Side-chain substitutions in a nanobody directed at a DUF1905 domain

The site on this target, a DUF1905 domain-containing protein from Actinomycetes, posed a problem of mixed chemistry. Its strands presented large aromatic side chains among small hydroxyl groups, and its loops carried charges of both signs. A binder had to cover the rings without stranding the polar groups beside them.

The target sequence, possibly one domain of the protein, was: MKVEFESELWVWDARRDETWTFVSLPVEASEEIRDVAGGFRRGFGSLRVRATVGRTSWTTSIFPDSGRNAYVLPVKRAIRTAESLTAGDIATVTVELLDL

The starting nanobody was: QVQLQESGGGLVQPGGSLTLSCAASGYNYYVFGIGWFRQAPGKENEGVAAINVFDGAITYADSVKGRFTISRDNAKDTVYLRMNSLKPEDTAIYYCASEHIYTHGDVPKDYWGQGTQVTVSS

Modelled complex:
Amino acid sequence: MKVEFESELWVWDARRDETWTFVSLPVEASEEIRDVAGGFRRGFGSLRVRATVGRTSWTTSIFPDSGRNAYVLPVKRAIRTAESLTAGDIATVTVELLDL
Amino acid sequence: QVQLQESGGGLVQPGGSLTLSCAASGYNYYVFGIGWFRQAPGKENEGVAAINVFDGAITYADSVKGRFTISRDNAKDTVYLRMNSLKPEDTAIYYCASEHIYTHGDVPKDYWGQGTQVTVSS
């Protein structure tokens, strides 16, 4: 299963000044993924994916964010540097589920 | 390294109550989830209750809603499961678990306690 979307990079300020940068998957795509993945059963609901932004692809995971009713994808610094992205930018993202 | 230790299990009559505790050590801010899972004899592991540490949302299995309450004491790095109105079908080994992500590994890492037995029997 493969989803392409545009999303804004946003920063989550983890406790004690540690930060993470994410994009959110669309709510509708997240609902479809949840239906296929089977929900809260054997783990916390994270899913292995291949992510693509611009010309860069990498293997990572998406995580459920119930406050946004969506999955979130971490965009690590190496990817942001390679694609010249910063928080507030809009990126075109492709996510492919690996374990479904 | 994260270590989880459960306590509070035991034998209880139907309709009774127990509170499970999970003490965490090595805990850090890369945790995305913490909660309780259980495995009954001859059955697959199932989620019971979890806290999404990212946004604080709580999820319960349908079979325990209204009877079980998960809570967390951030000051003591302890997670609790208060179980009320216990039924024989709640008999299982209960595991505390947490999900972490580390900067150089993009695959989540789950940590599990050794489990504590809960038996609900007449």

Residues are numbered sequentially along each chain, not by an antibody scheme. Nothing here was made or assayed; all structures and binding effects are predictions. A script chose the substitutions, all in the binder, and each design was compared with the template, the best sequence up to that point.

(1) In CDR1, Phe32 was changed to Leu and Gly35 to Trp. The phenylalanine had rested on target Phe63, while the glycine grazed target Phe44. The design underperformed in silico and was discarded. No reliable binding mode emerged; either the lost ring or the bulk of tryptophan could have been responsible.

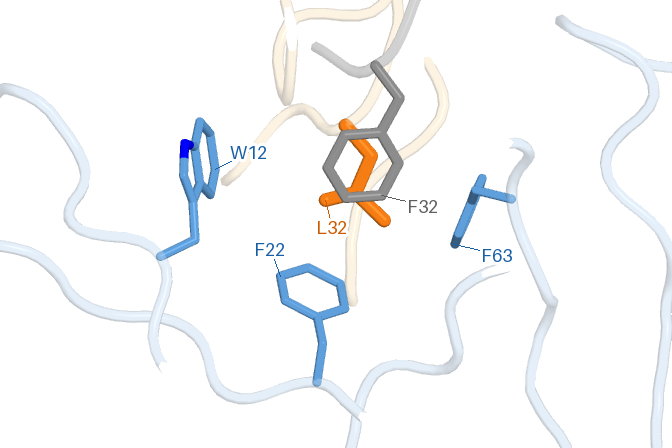
Phe32 to Leu is shown with target Trp12, Phe22 and Phe63, with the old side chain gray, the new one orange and target residues blue. Each close-up shows one of several predicted models, with close polar atoms joined by dashes; some don't hold up in repeat predictions, and the text doesn't count them.

(2) Ile58 to Thr altered a CDR2 residue with no lasting target contact. Glu99 to Leu replaced a CDR3 side chain that lay against target Phe44 and hydrogen-bonded to target Ser46. The calculation disfavored the pair, and the template stood. Leucine cannot make that bond, but without a dependable model of the complex the cause remained open.

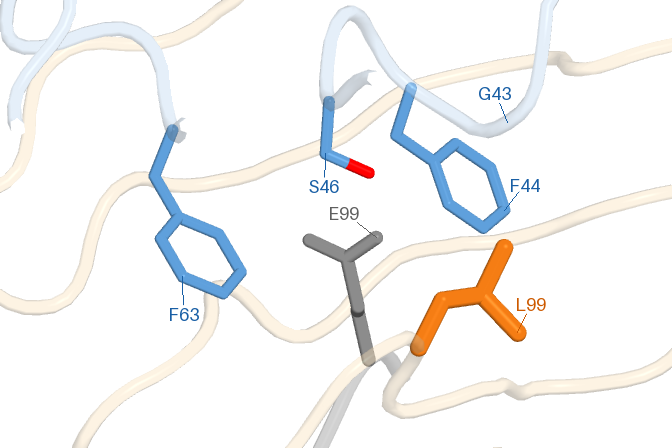
Glu99 to Leu is shown with target Gly43, Phe44, Ser46 and Phe63.

(3) Ala57 to Ser changed a CDR2 residue that brushed target Ser66, and Ile101 to Met a CDR3 residue packed against target Trp20 and Phe63. This design was expected to be a stronger binder and became the template. Ser57 hydrogen-bonded to target Ser66, whose backbone lost a bond from binder Asp55. Met101 retained both aromatic partners, and binder Phe32 reached target Trp20. The added hydroxyl and methionine's flexibility may each have improved the fit.

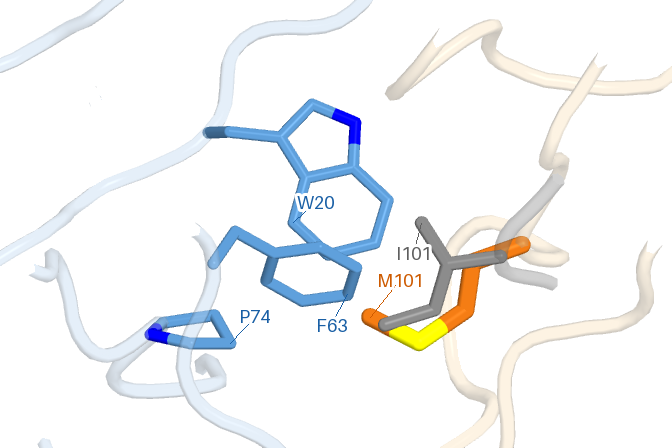
Ile101 to Met is shown with target Trp20, Phe63 and Pro74.

(4) Tyr30 to His was combined with Asp106 to Glu. The CDR1 tyrosine had contacted target Ala14, Arg15, Glu18 and Trp20, hydrogen-bonding to Glu18; the CDR3 aspartate had touched target Thr59 and formed a salt bridge with target Lys76. Predicted binding was essentially unchanged, so the template was kept. His30 preserved all but the Trp20 contact, while Glu106 stayed on Thr59 without the salt bridge, which therefore seemed dispensable here.

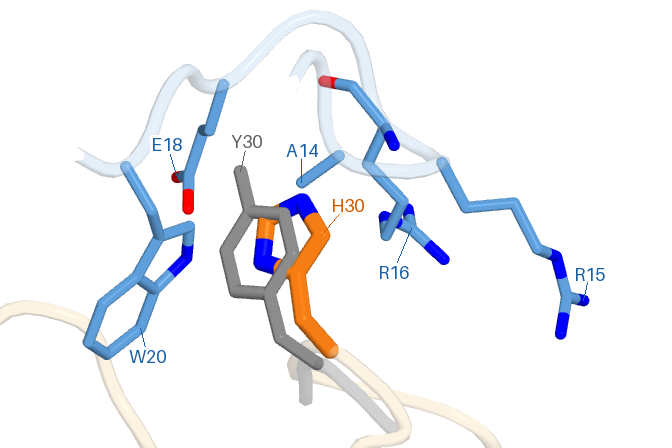
Tyr30 to His is shown with target Ala14, Arg15, Arg16, Glu18 and Trp20.

(5) Gly33 to Met enlarged a CDR1 position at the edge of target Phe44, and Asp106 to Leu removed the carboxylate paired with target Lys76. The result was expected to be a much weaker binder and was dropped. It could not be placed confidently on the target. Crowding at position 33 and a hydrocarbon in the polar surroundings of position 106 were both plausible causes.

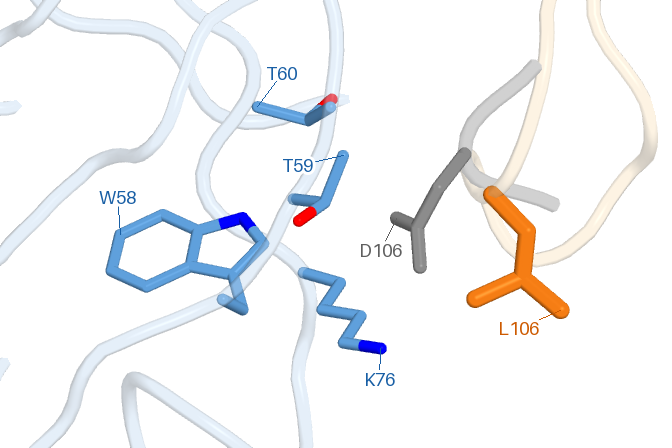
Asp106 to Leu is shown with target Trp58, Thr59, Thr60 and Lys76.

(6) Glu99 to Leu returned, now with Pro108 to Ala in CDR3. The glutamate had contacted target Phe44, Ser46 and Phe63, and the proline target Ser61 and Phe63. The calculation found little difference, and neither was adopted. Leu99 packed against all three of the glutamate's partners, and Ala108 kept Phe63 while its backbone bonded to Ser61. Binder His104 gained contacts with target Trp20, Thr21 and Pro74, perhaps offsetting the lost bond to Ser46 and salt bridge to target Lys76.

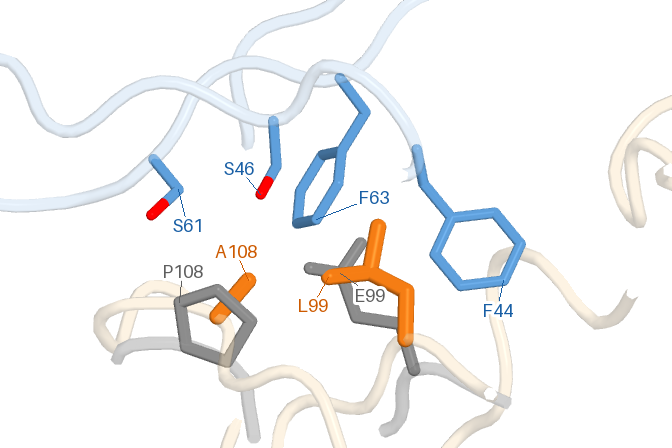
Glu99 to Leu and Pro108 to Ala are shown with target Phe44, Ser46, Ser61 and Phe63.

(7) The substitutions were Phe54 to Ile, Ile58 to Thr and Asp110 to Glu. Phe54, in CDR2, had lain against target Trp12, Phe22, Asp65 and Val72; Ile58 had no stable partner, and Asp110, in CDR3, skimmed target Phe44. The design outperformed the template in silico and replaced it. Ile54 sat among target Trp10, Trp12 and Phe22, while the other two remained peripheral. Binder Asp106 gained hydrogen bonds to target Thr60 and Ser61. A compact branched side chain may have suited the aromatic cluster, although its contribution was not isolated.

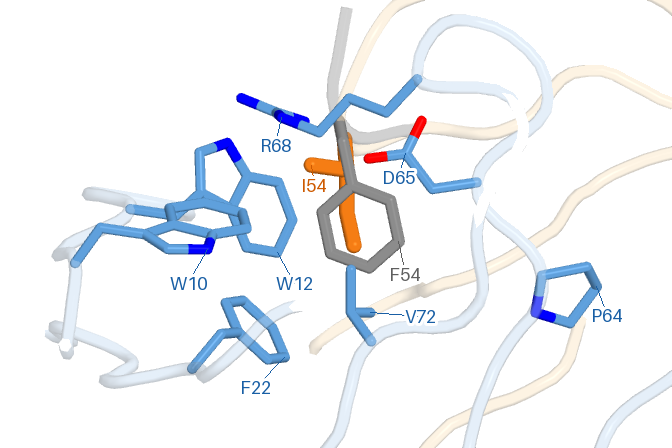
Phe54 to Ile is shown with target Trp10, Trp12, Phe22, Pro64, Asp65, Arg68 and Val72.

(8) Val53 to Ser, Glu99 to Leu and Thr103 to Arg were introduced together. Val53, in CDR2, had touched target Trp12; Glu99 had bonded to target Ser46; and Thr103, in CDR3, had rested on target Glu18 and Trp20. Weaker binding was predicted, and the template stayed. Ser53 remained on Trp12, Leu99 lost Ser46, and Arg103 left Trp20 while forming a salt bridge with Glu18. Binder Met101 also lost target Phe63, so reduced aromatic packing may have outweighed the new charge pair.

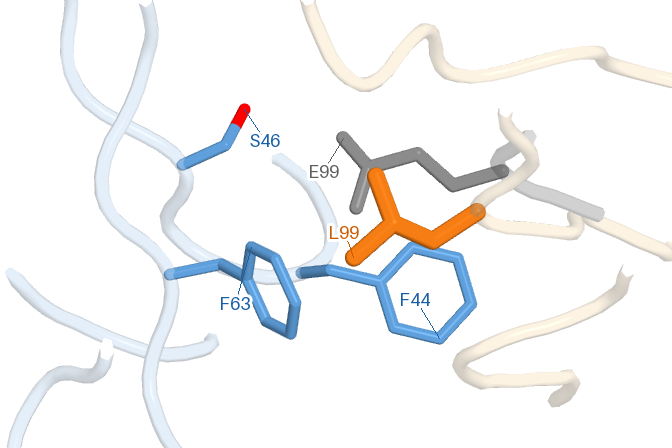
Glu99 to Leu is shown with target Phe44, Ser46 and Phe63.

(9) Tyr30 to Ile accompanied Thr103 to Arg. The tyrosine had touched target Arg15 and bonded to target Glu18, and the threonine had contacted Glu18 and target Trp20. This combination underperformed in silico and was set aside. Ile30 packed on target Trp12, Ala14, Glu18 and Trp20, and Arg103 bonded to the backbone of target Thr19. The new packing perhaps failed to repay the lost bond to Glu18 and binder Asp106's lost bond to target Thr60.

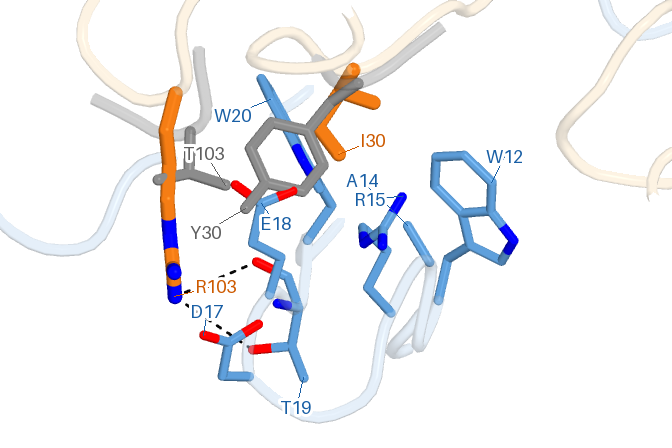
Tyr30 to Ile and Thr103 to Arg are shown with target Trp12, Ala14, Arg15, Glu18, Thr19 and Trp20.

(10) CDR3 received Ala97 to Leu, Thr103 to Ile and Glu110 to Thr. Ala97 had packed on target Phe44, Thr103 on target Glu18 and Trp20, and Glu110 had only skirted target Gly43 and Phe44. The calculation strongly disfavored the design, which was abandoned. No convincing complex formed. Leucine may have overfilled the space beside Phe44, but the three effects could not be separated.

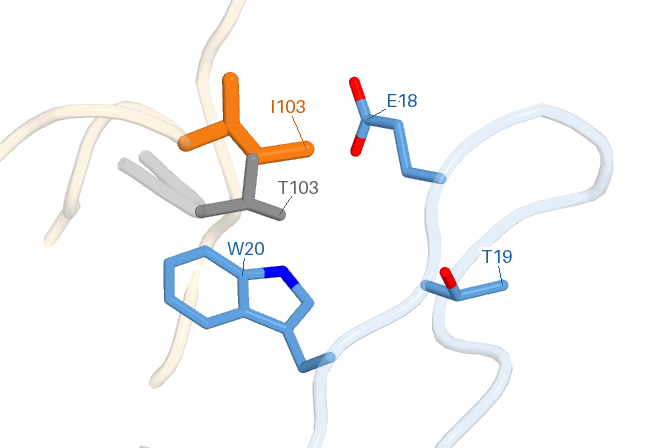
Thr103 to Ile is shown with target Glu18, Thr19 and Trp20.

(11) Tyr102 to Asp and His104 to Val altered CDR3 residues in glancing contact with target Trp20 and Lys76, respectively. The product was expected to be a weaker binder and was not retained. Both positions stayed marginal, yet binder Asp106 lost its hydrogen bonds to target Thr60 and Ser61, suggesting an indirect effect on loop shape.

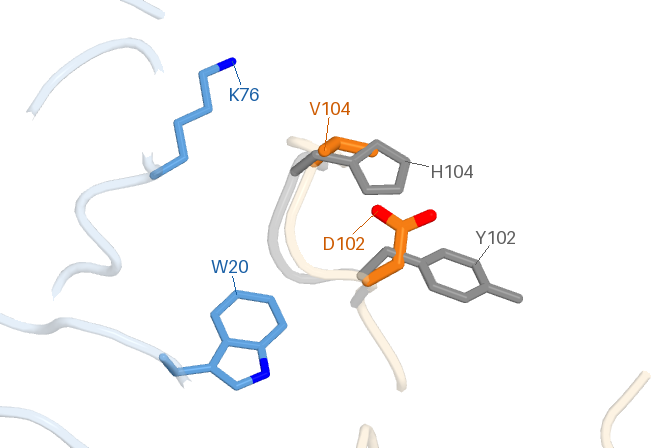
Tyr102 to Asp and His104 to Val are shown with target Trp20 and Lys76.

(12) Ile34 to Met changed a CDR1 residue that hardly met target Phe44, and Lys109 to Tyr a CDR3 residue without a regular partner. The design underperformed badly in silico, leaving the template in place. Neither side chain gained contacts, so they did not directly explain the decline. The backbone bond between binder Gly47 and target Arg41 disappeared, as did some CDR3 packing, possibly reflecting a shift of the binder.

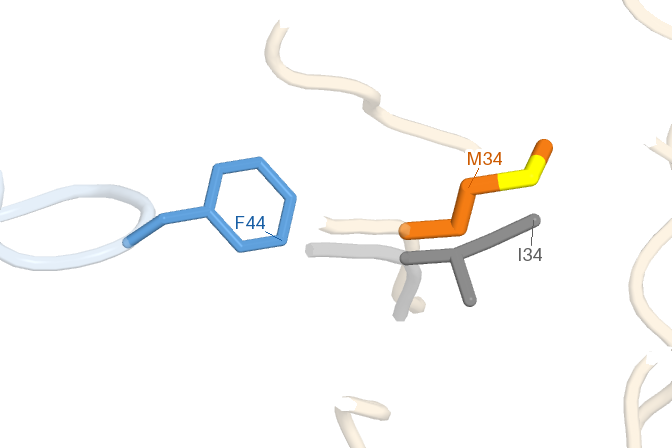
Ile34 to Met is shown with target Phe44.

(13) Thr59 to Arg, in CDR2, was paired with Thr103 to Asn. The former threonine had leaned on target Phe40, the latter on target Glu18 and Trp20. The pair was disfavored by the calculation and went no further. Arg59 kept Phe40, while Asn103 kept Trp20 and exchanged Glu18 for a bond to the target Thr19 backbone. Binder Arg72 now approached target Arg15, but the contacts offered no clear explanation.

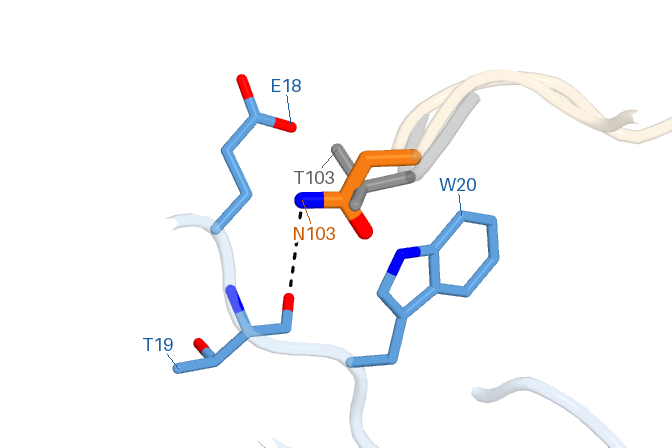
Thr103 to Asn is shown with target Glu18, Thr19 and Trp20.

(14) Phe32 to Leu was combined with Asp106 to Gly. In this template the phenylalanine touched target Trp12, Trp20, Phe22 and Phe63, and the aspartate engaged target Thr59, Thr60, Ser61 and Lys76. Far weaker binding was predicted, and the design was rejected. No trustworthy pose was found, plausibly because an aromatic anchor and a polar one had been removed together.

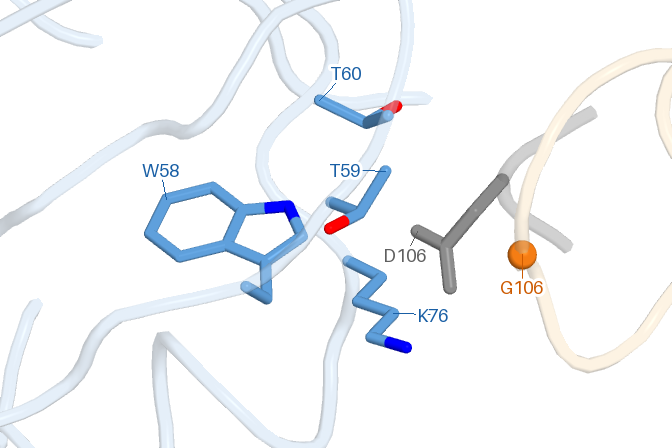
Asp106 to Gly is shown with target Trp58, Thr59, Thr60 and Lys76.

(15) Asn52 to Trp replaced a CDR2 residue bonded to the backbone of target Pro64, and Glu110 to Ile one on the fringe of target Gly43 and Phe44. The calculation favored this design, which became the template. Trp52 covered target Phe63, Asp65 and Val72 and hydrogen-bonded to Asp65, while Ile110 packed on Phe44. The backbones of binder Thr58 and Gly105 bonded to target Ser66 and Lys76, respectively. Both substitutions probably buried more nonpolar surface, with the indole also supplying a hydrogen-bond donor.

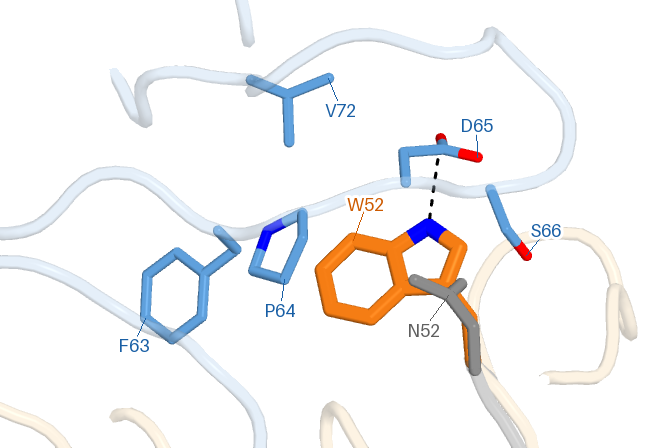
Asn52 to Trp is shown with target Phe63, Pro64, Asp65, Ser66 and Val72.

(16) Thr103 to Arg and Asp106 to Gly were made together. Thr103 had rested on target Trp20, and Asp106 had engaged target Thr59, Ser61 and Lys76. The design was expected to be a far weaker binder and was discarded. Arg103 paired with target Glu18 but lay near the like charge of target Arg77, and Gly106 scarcely reached the target. Since glutamate had been tolerated without the salt bridge, the loss of packing and backbone bonds at 106 may have mattered more than charge.

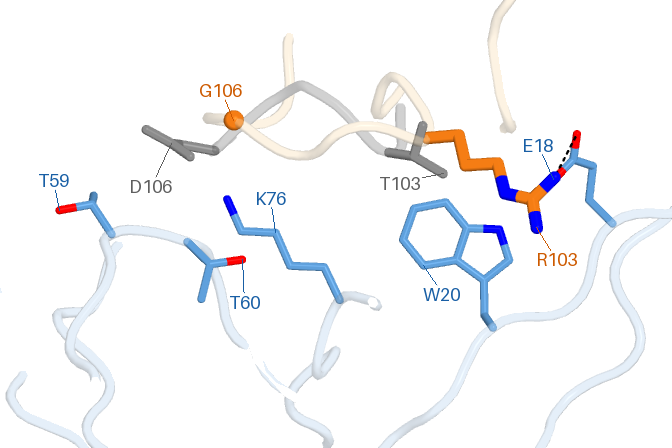
Asp106 to Gly and Thr103 to Arg are shown with target Glu18, Trp20, Thr59, Thr60 and Lys76.

(17) Tyr29 to Asn and Tyr30 to Ile in CDR1 were joined by Val107 to Ile in CDR3. The original residues had touched target Arg16, Glu18 and Arg48, respectively. This design underperformed in silico and was not carried forward. The Asn29 backbone bonded to target Arg15, Ile30 added target Trp12, Ala14 and Trp20, and Ile107 kept Arg48. These gains may have come at a cost, since binder Trp52 lost target Val72 and binder Gly105 its bond to target Lys76.

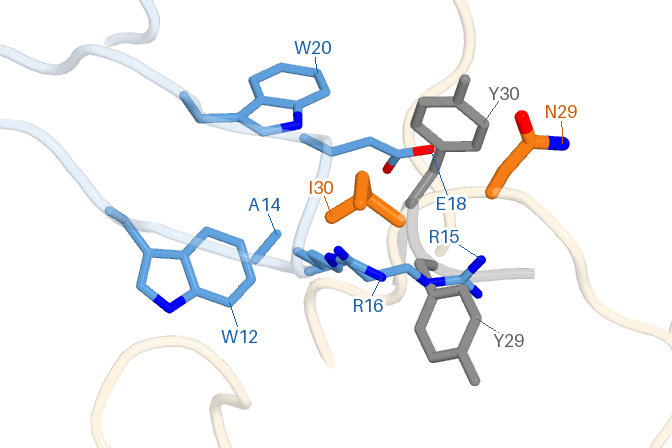
Tyr30 to Ile and Tyr29 to Asn are shown with target Trp12, Ala14, Arg15, Arg16, Glu18 and Trp20.

(18) Gly33 to Ile was paired with Thr103 to Arg. The glycine had been at the margin of target Phe44, and the threonine against target Trp20. The calculation heavily disfavored the result, and the template was retained. Ile33 pressed on target Phe44 and Pro64, while Arg103 only grazed Trp20. Backbone bonds from binder Gly47 to target Arg41 and binder Gly105 to target Lys76 were lost, suggesting that added bulk had wedged the surfaces apart.

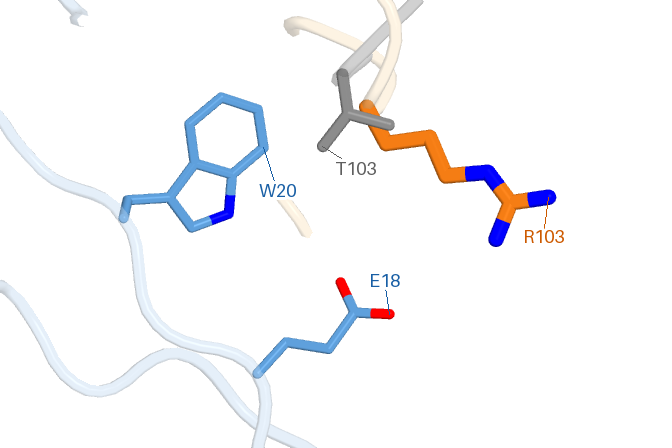
Thr103 to Arg is shown with target Glu18 and Trp20.

The best sequence overall was design 15, which carried Trp52, Ile54, Ser57, Thr58, Met101 and Ile110. It was predicted to bind far more strongly than the starting nanobody, although its modelled interface was only moderately confident.

Its sequence was: QVQLQESGGGLVQPGGSLTLSCAASGYNYYVFGIGWFRQAPGKENEGVAAIWVIDGSTTYADSVKGRFTISRDNAKDTVYLRMNSLKPEDTAIYYCASEHMYTHGDVPKIYWGQGTQVTVSS

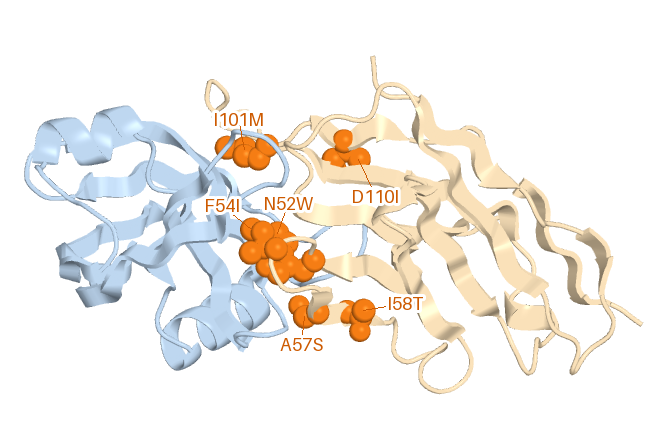
The final complex is shown with the target pale blue, the binder pale orange and side chains that differ from the start as orange spheres.

The predictions favored nonpolar cover for the target's aromatic rings. Binder Phe32, Ile54 and Met101 together served target Trp10, Trp12, Trp20, Phe22 and Phe63, while binder Trp52 combined packing on Phe63 with a bond to target Asp65. Target Phe44 was enclosed by binder Phe37, Ala50, Ala97, Glu99 and Ile110. At the polar edges, the preferred design placed a small hydroxyl at binder position 57 for target Ser66, kept an acidic residue at 106 beside target Thr59 and Lys76, and preserved backbone bonds to target Arg41 and Ser61.

Because substitutions always came in groups, the cautions apply to combinations. The calculation disfavored every design that enlarged binder Gly33, Gly35 or Ala97, put leucine at 32 or isoleucine at 30, replaced Thr103, or placed leucine or glycine at 106. Even changes at marginal positions, such as 34 with 109, could be costly. Overall, the predictions favored close aromatic packing with small residues left small, and a new salt bridge to target Glu18 did not compensate for disturbing that fit.